The nanobody (VHH) covered a surface made mainly of β-strands and adjoining loops, with a helix along one edge, on an EVE domain-containing protein from Thermotogae. The target sequence may represent one domain of that protein. All structures and effects on binding described here were computed rather than measured.

Target sequence: MRIAKSRSWEAFRTGREHGVWGCNRKRYGNWKPGERLVFFIENNGVAICEITGEQFESDEIIWEDNLFPNRIKFSCSNVLEGKSGAELQASIKKILREGYGPTYGTLILFGTEIPEELEKKIEELI

Starting nanobody sequence: QVQLQESGGGLVEAGGSLRLSCLGSGLISSLRSVGWFRQAPGKEREFVASIRWDSGSTNYADSVKGRFTISRDNAKNTVYLQMSSLKPEDTAVYYCAGLTRSREQVWGQGTQVTVSS

Folding the sequences together gives this model.
Amino acid sequence: MRIAKSRSWEAFRTGREHGVWGCNRKRYGNWKPGERLVFFIENNGVAICEITGEQFESDEIIWEDNLFPNRIKFSCSNVLEGKSGAELQASIKKILREGYGPTYGTLILFGTEIPEELEKKIEELI
Amino acid sequence: QVQLQESGGGLVEAGGSLRLSCLGSGLISSLRSVGWFRQAPGKEREFVASIRWDSGSTNYADSVKGRFTISRDNAKNTVYLQMSSLKPEDTAVYYCAGLTRSREQVWGQGTQVTVSS
């Protein structure tokens, strides 16, 4: 399981319409098709997704404000917004904080695989 | 290691139905997920559908939602792709793929699906 963050609903929606997510760092090098991908979208959204392709580089302009040339393909089975999205995001963050600790944000920042025991707890919620 | 073998491909008319099977030579339940990818001539391989073995949670590409159904049969060590309302653009080699718990991929050899107009 991997967790990614989108700073905006617009950036997430644009990426999803193209079936790709992106960053400026070489973050996705060991991400594999079939892994769960969970998005935190702002403070009120969760997208339940799966990695569907290996990391690739692209100069195709998708987002207006940044290229984000390091890409991963993904597909979503569910997207929760509003109260439902906020509650699920908070519940997942609580699992991460309690099991990993207050620095769990580094898992998201570096795209590190979520520890298996925490992944199992999160899978039960989603 | 698990080895995967596809079957059930063939020629079918547009609007028709076909069921693909993915049989494991080892316990397919040892995989985190099993899915289907397809590749048409001159195109990149694309995701079609997946199922998470433990939860039964499914995912579909937008192009096949409502037409294709992925399922599992644990007793038969098999994953199925039920394809309905087939279109000429569904013509491809269909590959079964799995992800191991150590995040290594396993691929089948592929089965040809041809949809005639």
């Amino acid at each position: 399981m991997r967790i990614a963050k989108s700073r905006s609903w617009e950036a997430f929606r644009t990426g999803r319409e193209h079936g790709v997510w992106g960053c400026n760092r070489k973050r996705y090098g060991n991400w594999k098709p079939g892994e769960r991908l969970v998005f935190f979208i702002e403070n009120n959204g969760v997208a339940i997704c799966e990695i569907t392709g290996e990391q690739f580089e692209s100069d195709e302009i998708i987002w207006e404000d940044n290229l984000f040339p390091n890409r991963i393909k993904f597909s979503c089975s569910n997207v929760l917004e509003g109260k439902s999205g906020a509650e699920l995001q908070a519940s997942i963050k609580k699992i991460l904080r309690e099991g990993y600790g207050p620095t769990y944000g580094t898992l998201i920042l570096f795209g590190t695989e979520i520890p298996e025991e925490l992944e199992k707890k999160i899978e039960e919620l989603i | 290691q698990v080895q995967l073998q596809e079957s059930g491909g063939g020629l079918v008319e547009a609007g028709g139905s076909l069921r693909l099977s993915c049989l494991g030579s080892g316990l397919i339940s040892s995989l985190r997920s099993v899915g289907w990818f397809r590749q048409a001539p001159g195109k990149e391989r694309e995701f079609v559908a997946s199922i998470r073995w433990d939860s039964g949670s499914t995912n579909y590409a937008d192009s096949v939602k409502g037409r294709f159904t992925i399922s599992r049969d644990n007793a038969k060590n098999t994953v199925y792709l039920q394809m309905s309302s087939l279109k000429p653009e569904d013509t491809a080699v269909y590959y079964c793929a799995g992800l191991t718990r150590s995040r290594e991929q396993v691929w089948g050899q592929g089965t040809q699906v041809t949809v005639s107009s």

Residues are numbered sequentially along each chain, without an antibody numbering scheme. In the starting model, the binder's CDR3 lay against target Pro33, Gly34, Glu35 and Glu113, while CDR1 and CDR2 reached Gly34, Glu50, Ser75 and the helical Glu119 and Glu123. Each round made a single binder mutation in the parent sequence, meaning the best design up to that point.

## Round 1: position 99

Relative to the parent sequence, leucine 99 to methionine was predicted to bind far worse. Leu99, in CDR3, had packed against target Gly34 and Glu35, and the mutant gave no reliable model of the complex. Methionine is also hydrophobic but is longer and more flexible, which suggested that the shape of leucine mattered here. The parent was retained.

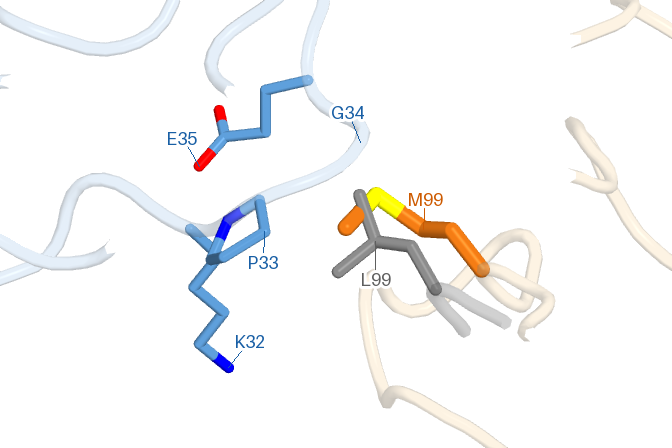
Leucine 99 to methionine near target Lys32, Pro33, Gly34 and Glu35, with the old side chain in gray, the new one in orange and target residues in blue. Only one of the repeated predictions is pictured each time, with dashes for its possible hydrogen bonds; the text goes by what most predictions agree on, which may be fewer bonds.

## Round 2: position 33

For serine 33 to asparagine, the model expected binding to rise. In CDR1, Ser33 had formed a hydrogen bond with the backbone of target Gly34. Asn33 instead packed against Gly34 and hydrogen-bonded to target Glu50. The longer amide side chain probably helped by reaching the carboxylate while still covering the glycine. This variant became the parent sequence.

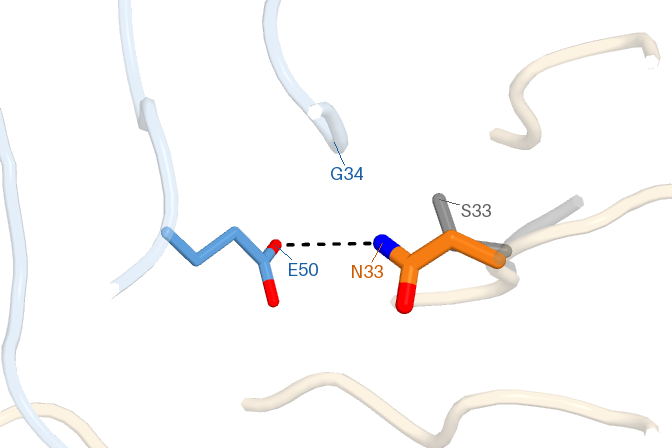
Serine 33 to asparagine, shown with target Gly34 and Glu50.

## Round 3: position 33

Asparagine 33 to alanine was examined next, and the prediction was reduced binding. Ala33 only grazed target Gly34, and its methyl group could not hydrogen-bond to target Glu50. The loss was consistent with the length and polar tip of asparagine being useful, so Asn33 was kept.

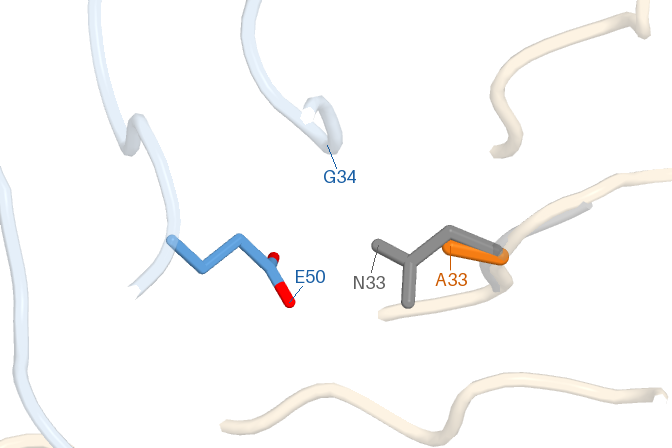
Asparagine 33 to alanine, shown with target Gly34 and Glu50.

## Round 4: position 58

With threonine 58 to histidine, the predicted grip on the target loosened. This CDR2 position made only marginal contact with target Ser77, both before and after the mutation, so the contacts did not explain the decline. Thr58 was retained.

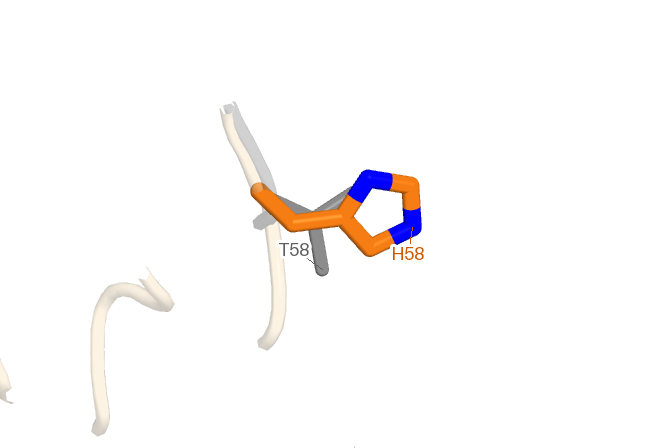
Threonine 58 to histidine, with no target residue near enough to be drawn.

## Round 5: position 103

Compared with the parent, arginine 103 to glycine was predicted to bind much more weakly. Arg103, in CDR3, had packed against target Glu35 and Glu113, formed salt bridges with both and hydrogen-bonded to the backbone of target Asn30, although it also lay near the like charge of target Arg2. The mutant could not be placed on the target with confidence. Removing the side chain presumably cost an electrostatic anchor, and the mutation was discarded.

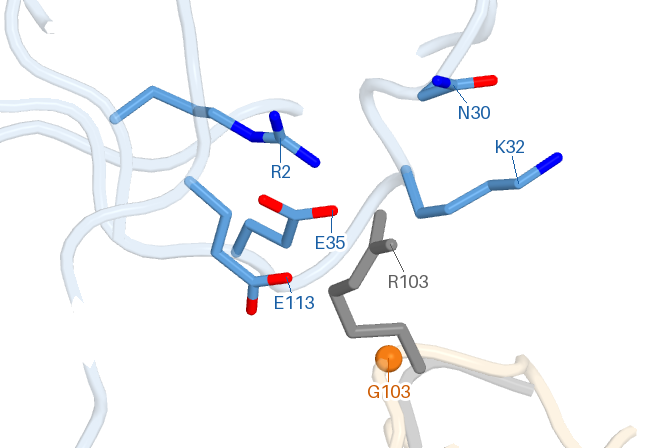
Arginine 103 to glycine, shown with target Arg2, Asn30, Lys32, Glu35 and Glu113.

## Round 6: position 59

For asparagine 59 to glutamine, binding was expected to fall sharply. Asn59, in CDR2, had hydrogen-bonded to both the side chain and the backbone of target Ser75, and had packed against Ser75 and Ser77. No dependable binding mode emerged for the mutant. Glutamine carries the same amide one methylene farther out, so the position of that group probably mattered. Asn59 stayed.

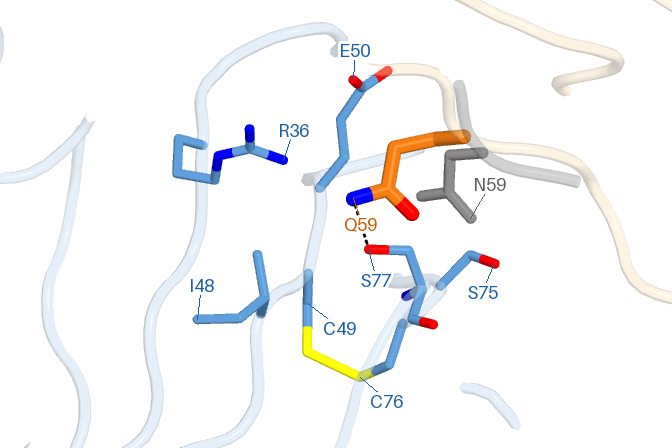
Asparagine 59 to glutamine, shown with target residues including Glu50, Ser75, Cys76 and Ser77.

## Round 7: position 99

The prediction for leucine 99 to threonine was a large reduction in binding. The packing of Leu99 against target Gly34 and Glu35 gave way to an uncertain complex. Threonine is shorter, β-branched and partly polar, and may have been unable to cover the same patch. The parent was unchanged.

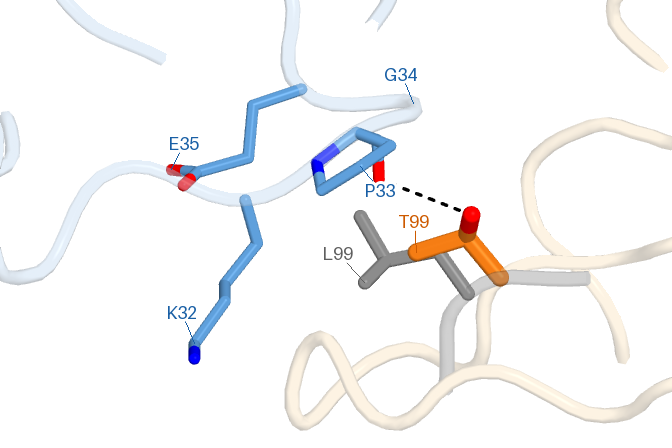
Leucine 99 to threonine, shown with target Lys32, Pro33, Gly34 and Glu35.

## Round 8: position 99

When leucine 99 to methionine was repeated, now in the parent carrying Asn33, the modelled grip loosened greatly. Once more, no trustworthy complex was obtained in place of the one with leucine against target Gly34 and Glu35. The apparent preference for leucine's shape thus held in both backgrounds, and Leu99 was kept.

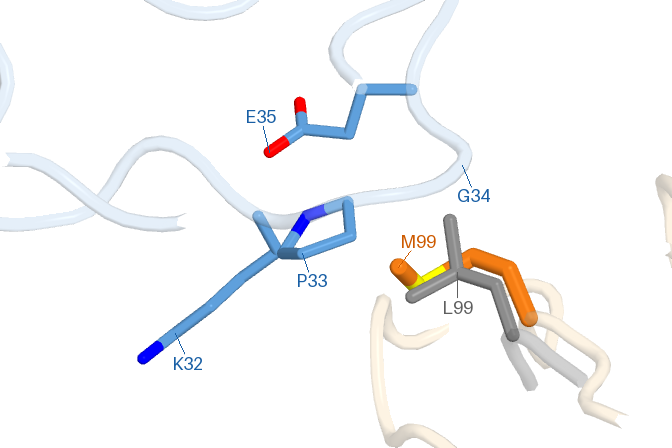
Leucine 99 to methionine, shown with target Lys32, Pro33, Gly34 and Glu35.

## Round 9: position 103

Relative to the parent sequence, arginine 103 to leucine was predicted to bind far worse. Leu103 still packed against target Glu35 and Glu113, but the salt bridges and the hydrogen bond to the target Asn30 backbone were gone. Packing alone appeared insufficient beside these carboxylates, even with the like-charge approach to target Arg2 removed. Arg103 was retained.

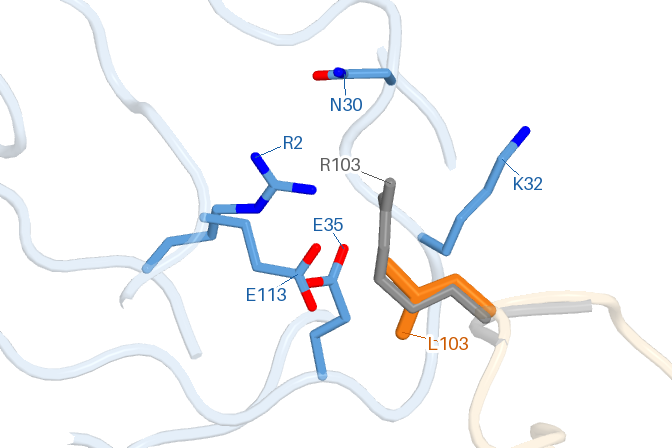
Arginine 103 to leucine, shown with target Arg2, Asn30, Lys32, Glu35 and Glu113.

## Round 10: position 59

For asparagine 59 to aspartate, the model expected a steep fall in binding, and it did not settle on a reliable complex. Aspartate is nearly the same size as asparagine, but it lacks the amide donor that could serve target Ser75 and would bring a negative charge near target Glu50. Either difference might have been responsible. The mutation was not carried forward.

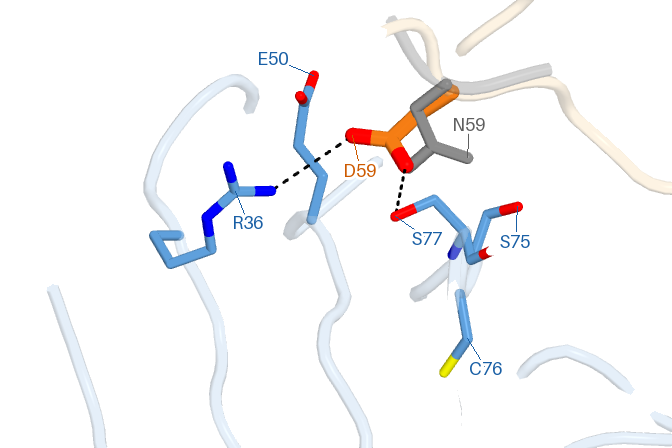
Asparagine 59 to aspartate, shown with target Arg36, Glu50, Ser75, Cys76 and Ser77.

## Round 11: position 50

Serine 50 to asparagine came next, with a prediction of greatly reduced binding. The binder's Ser50, in CDR2, had hydrogen-bonded to the target's Glu50, whereas the mutant's placement was uncertain. Asparagine can also donate hydrogen bonds, so the difficulty may have been its greater size. Ser50 remained.

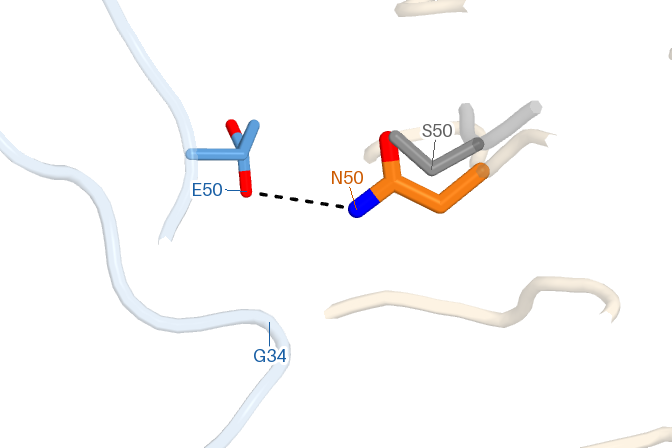
Binder serine 50 to asparagine, shown with target Gly34 and Glu50.

## Round 12: position 59

With asparagine 59 to glycine, the predicted grip became much looser. The contacts with target Ser75 and Ser77 disappeared, and in the altered pose Gly59 only brushed target Arg36 and Glu50.

Elsewhere, binder Asn33 exchanged its Gly34 packing and Glu50 hydrogen bond for a hydrogen bond to the target Gly34 backbone. In the framework, Phe47 moved from target Ser75 to Gly34, and Phe37 came against target Pro33. These shifts suggested that Asn59 helped hold the whole nanobody in register, and it was kept.

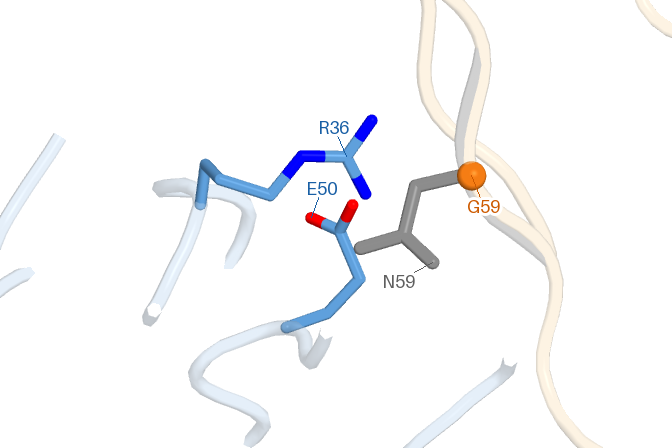
Asparagine 59 to glycine, with the old binder laid onto the new pose and target Arg36 and Glu50 shown.

## Round 13: position 50

Against the parent, serine 50 to histidine was predicted to bind far more weakly. Replacing the hydroxyl that had bonded to target Glu50 with an imidazole ring left no credible model of the complex. As with asparagine, the likely reading was that a larger polar group did not fit. The parent was retained.

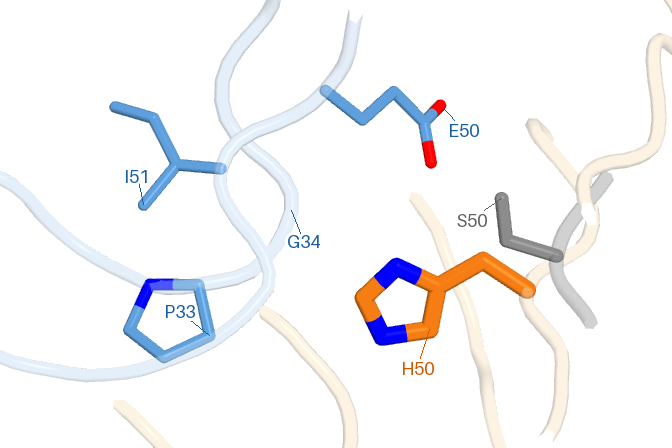
Binder serine 50 to histidine, shown with target Pro33, Gly34, Glu50 and Ile51.

## Round 14: position 103

For arginine 103 to alanine, binding was expected to drop markedly, and the binding mode was unresolved. Alanine has neither the reach nor the charge to pair with target Glu35 and Glu113. Together with the glycine and leucine results, this pointed to a need for positive charge. Arg103 stayed.

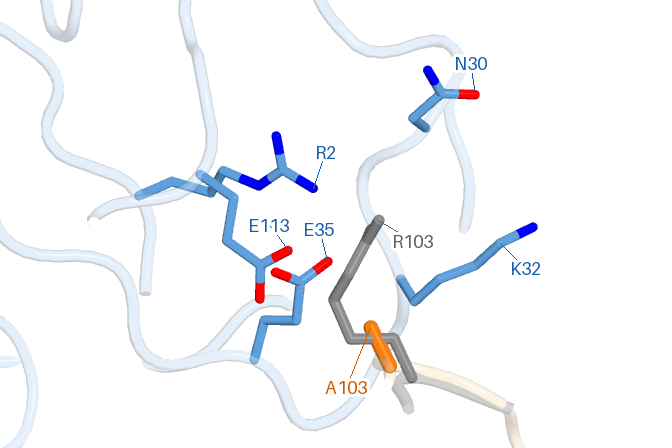
Arginine 103 to alanine, shown with target Arg2, Asn30, Lys32, Glu35 and Glu113.

## Round 15: position 52

Arginine 52 to histidine was predicted to reduce binding greatly. In CDR2, Arg52 had hydrogen-bonded to the backbone of target Gly34, formed a salt bridge with target Glu123 and packed against target Arg36 despite their like charges. His52 packed only against Glu123. Binder Asn33 and Ser57 gained hydrogen bonds to the target's Gly34 backbone and Arg36, respectively. Histidine seemed to give up arginine's contacts without providing enough in their place, and it was not adopted.

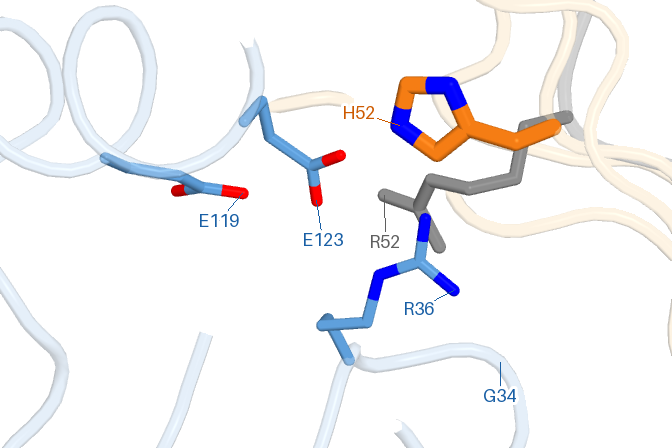
Arginine 52 to histidine, shown with target Gly34, Arg36, Glu119 and Glu123.

## Round 16: position 52

With arginine 52 to phenylalanine, the predicted grip tightened. Phe52 lost the Glu123 salt bridge and the Gly34 hydrogen bond, but packed across target Gly34, Glu35, Arg36 and Glu50, with no like charge to oppose Arg36. Binder Phe47 gained packing against target Glu50, Asn59 gained a hydrogen bond to it, and Ser57 gained one to target Arg36.

Histidine had also removed the repulsion and allowed the Ser57 bond, so those changes alone could not account for the gain. More probably, the larger nonpolar ring sat well on the exposed glycine and the aliphatic parts of the neighboring side chains. This variant became the parent sequence.

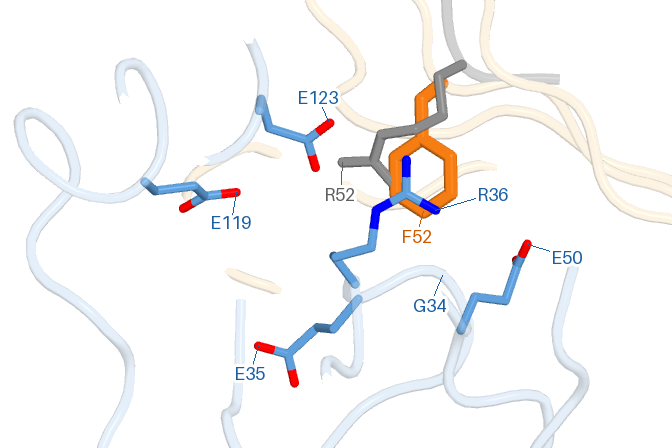
Arginine 52 to phenylalanine, shown with target Gly34, Glu35, Arg36, Glu50, Glu119 and Glu123.

## Round 17: position 103

Relative to the new parent, arginine 103 to lysine was predicted to bind about equally well. Lys103 preserved the salt bridge with target Glu113 and the packing against target Glu35, while losing both the packing against Glu113 and the close approach to target Arg2. This supported the inference that a long, positively charged side chain was the main requirement. With no clear gain, Arg103 was kept.

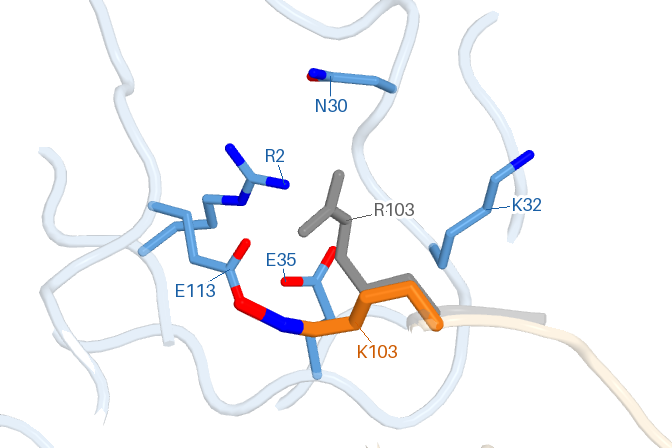
Arginine 103 to lysine, shown with target Arg2, Asn30, Lys32, Glu35 and Glu113.

## Final design and target preferences

The best design came from round 16 and combined serine 33 to asparagine with arginine 52 to phenylalanine. It was predicted to bind far better than the starting nanobody, and its interface was modelled with confidence.

Final nanobody sequence: QVQLQESGGGLVEAGGSLRLSCLGSGLISSLRNVGWFRQAPGKEREFVASIFWDSGSTNYADSVKGRFTISRDNAKNTVYLQMSSLKPEDTAVYYCAGLTRSREQVWGQGTQVTVSS

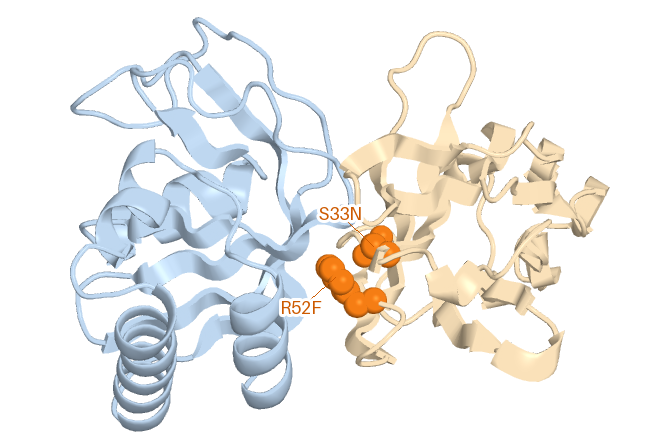
The final complex, with the target in pale blue, the binder in pale orange and the side chains that differ from the start as orange spheres.

The predictions favored close coverage of the target strand from Gly34 to Arg36, with a branched hydrophobic leucine at binder position 99 and a nonpolar aromatic ring at 52. Beside this patch, target Glu50 and Ser75 were best served by neutral hydrogen-bonding side chains of the appropriate length: asparagine at 33 and 59, and a small serine at 50. Target Glu113 and Glu35 favored a long cation at 103, either arginine or lysine. The final model also held salt bridges from binder Arg32 to target Glu113 and Glu119 and from binder Glu44 to target Lys73, along with contacts from binder Phe47, Ser57 and Gln105, but none of these positions was mutated.

The predictions argued against uncharged residues at 103, larger side chains at 50, alanine at 33, and histidine at 52 or 58. They also disfavored methionine or threonine at 99 and glutamine, aspartate or glycine at 59, where even conservative replacements fared poorly. Although the target surface was rich in charge, the computed preference was for charge pairing at Glu113 and for nonpolar packing next to Arg36.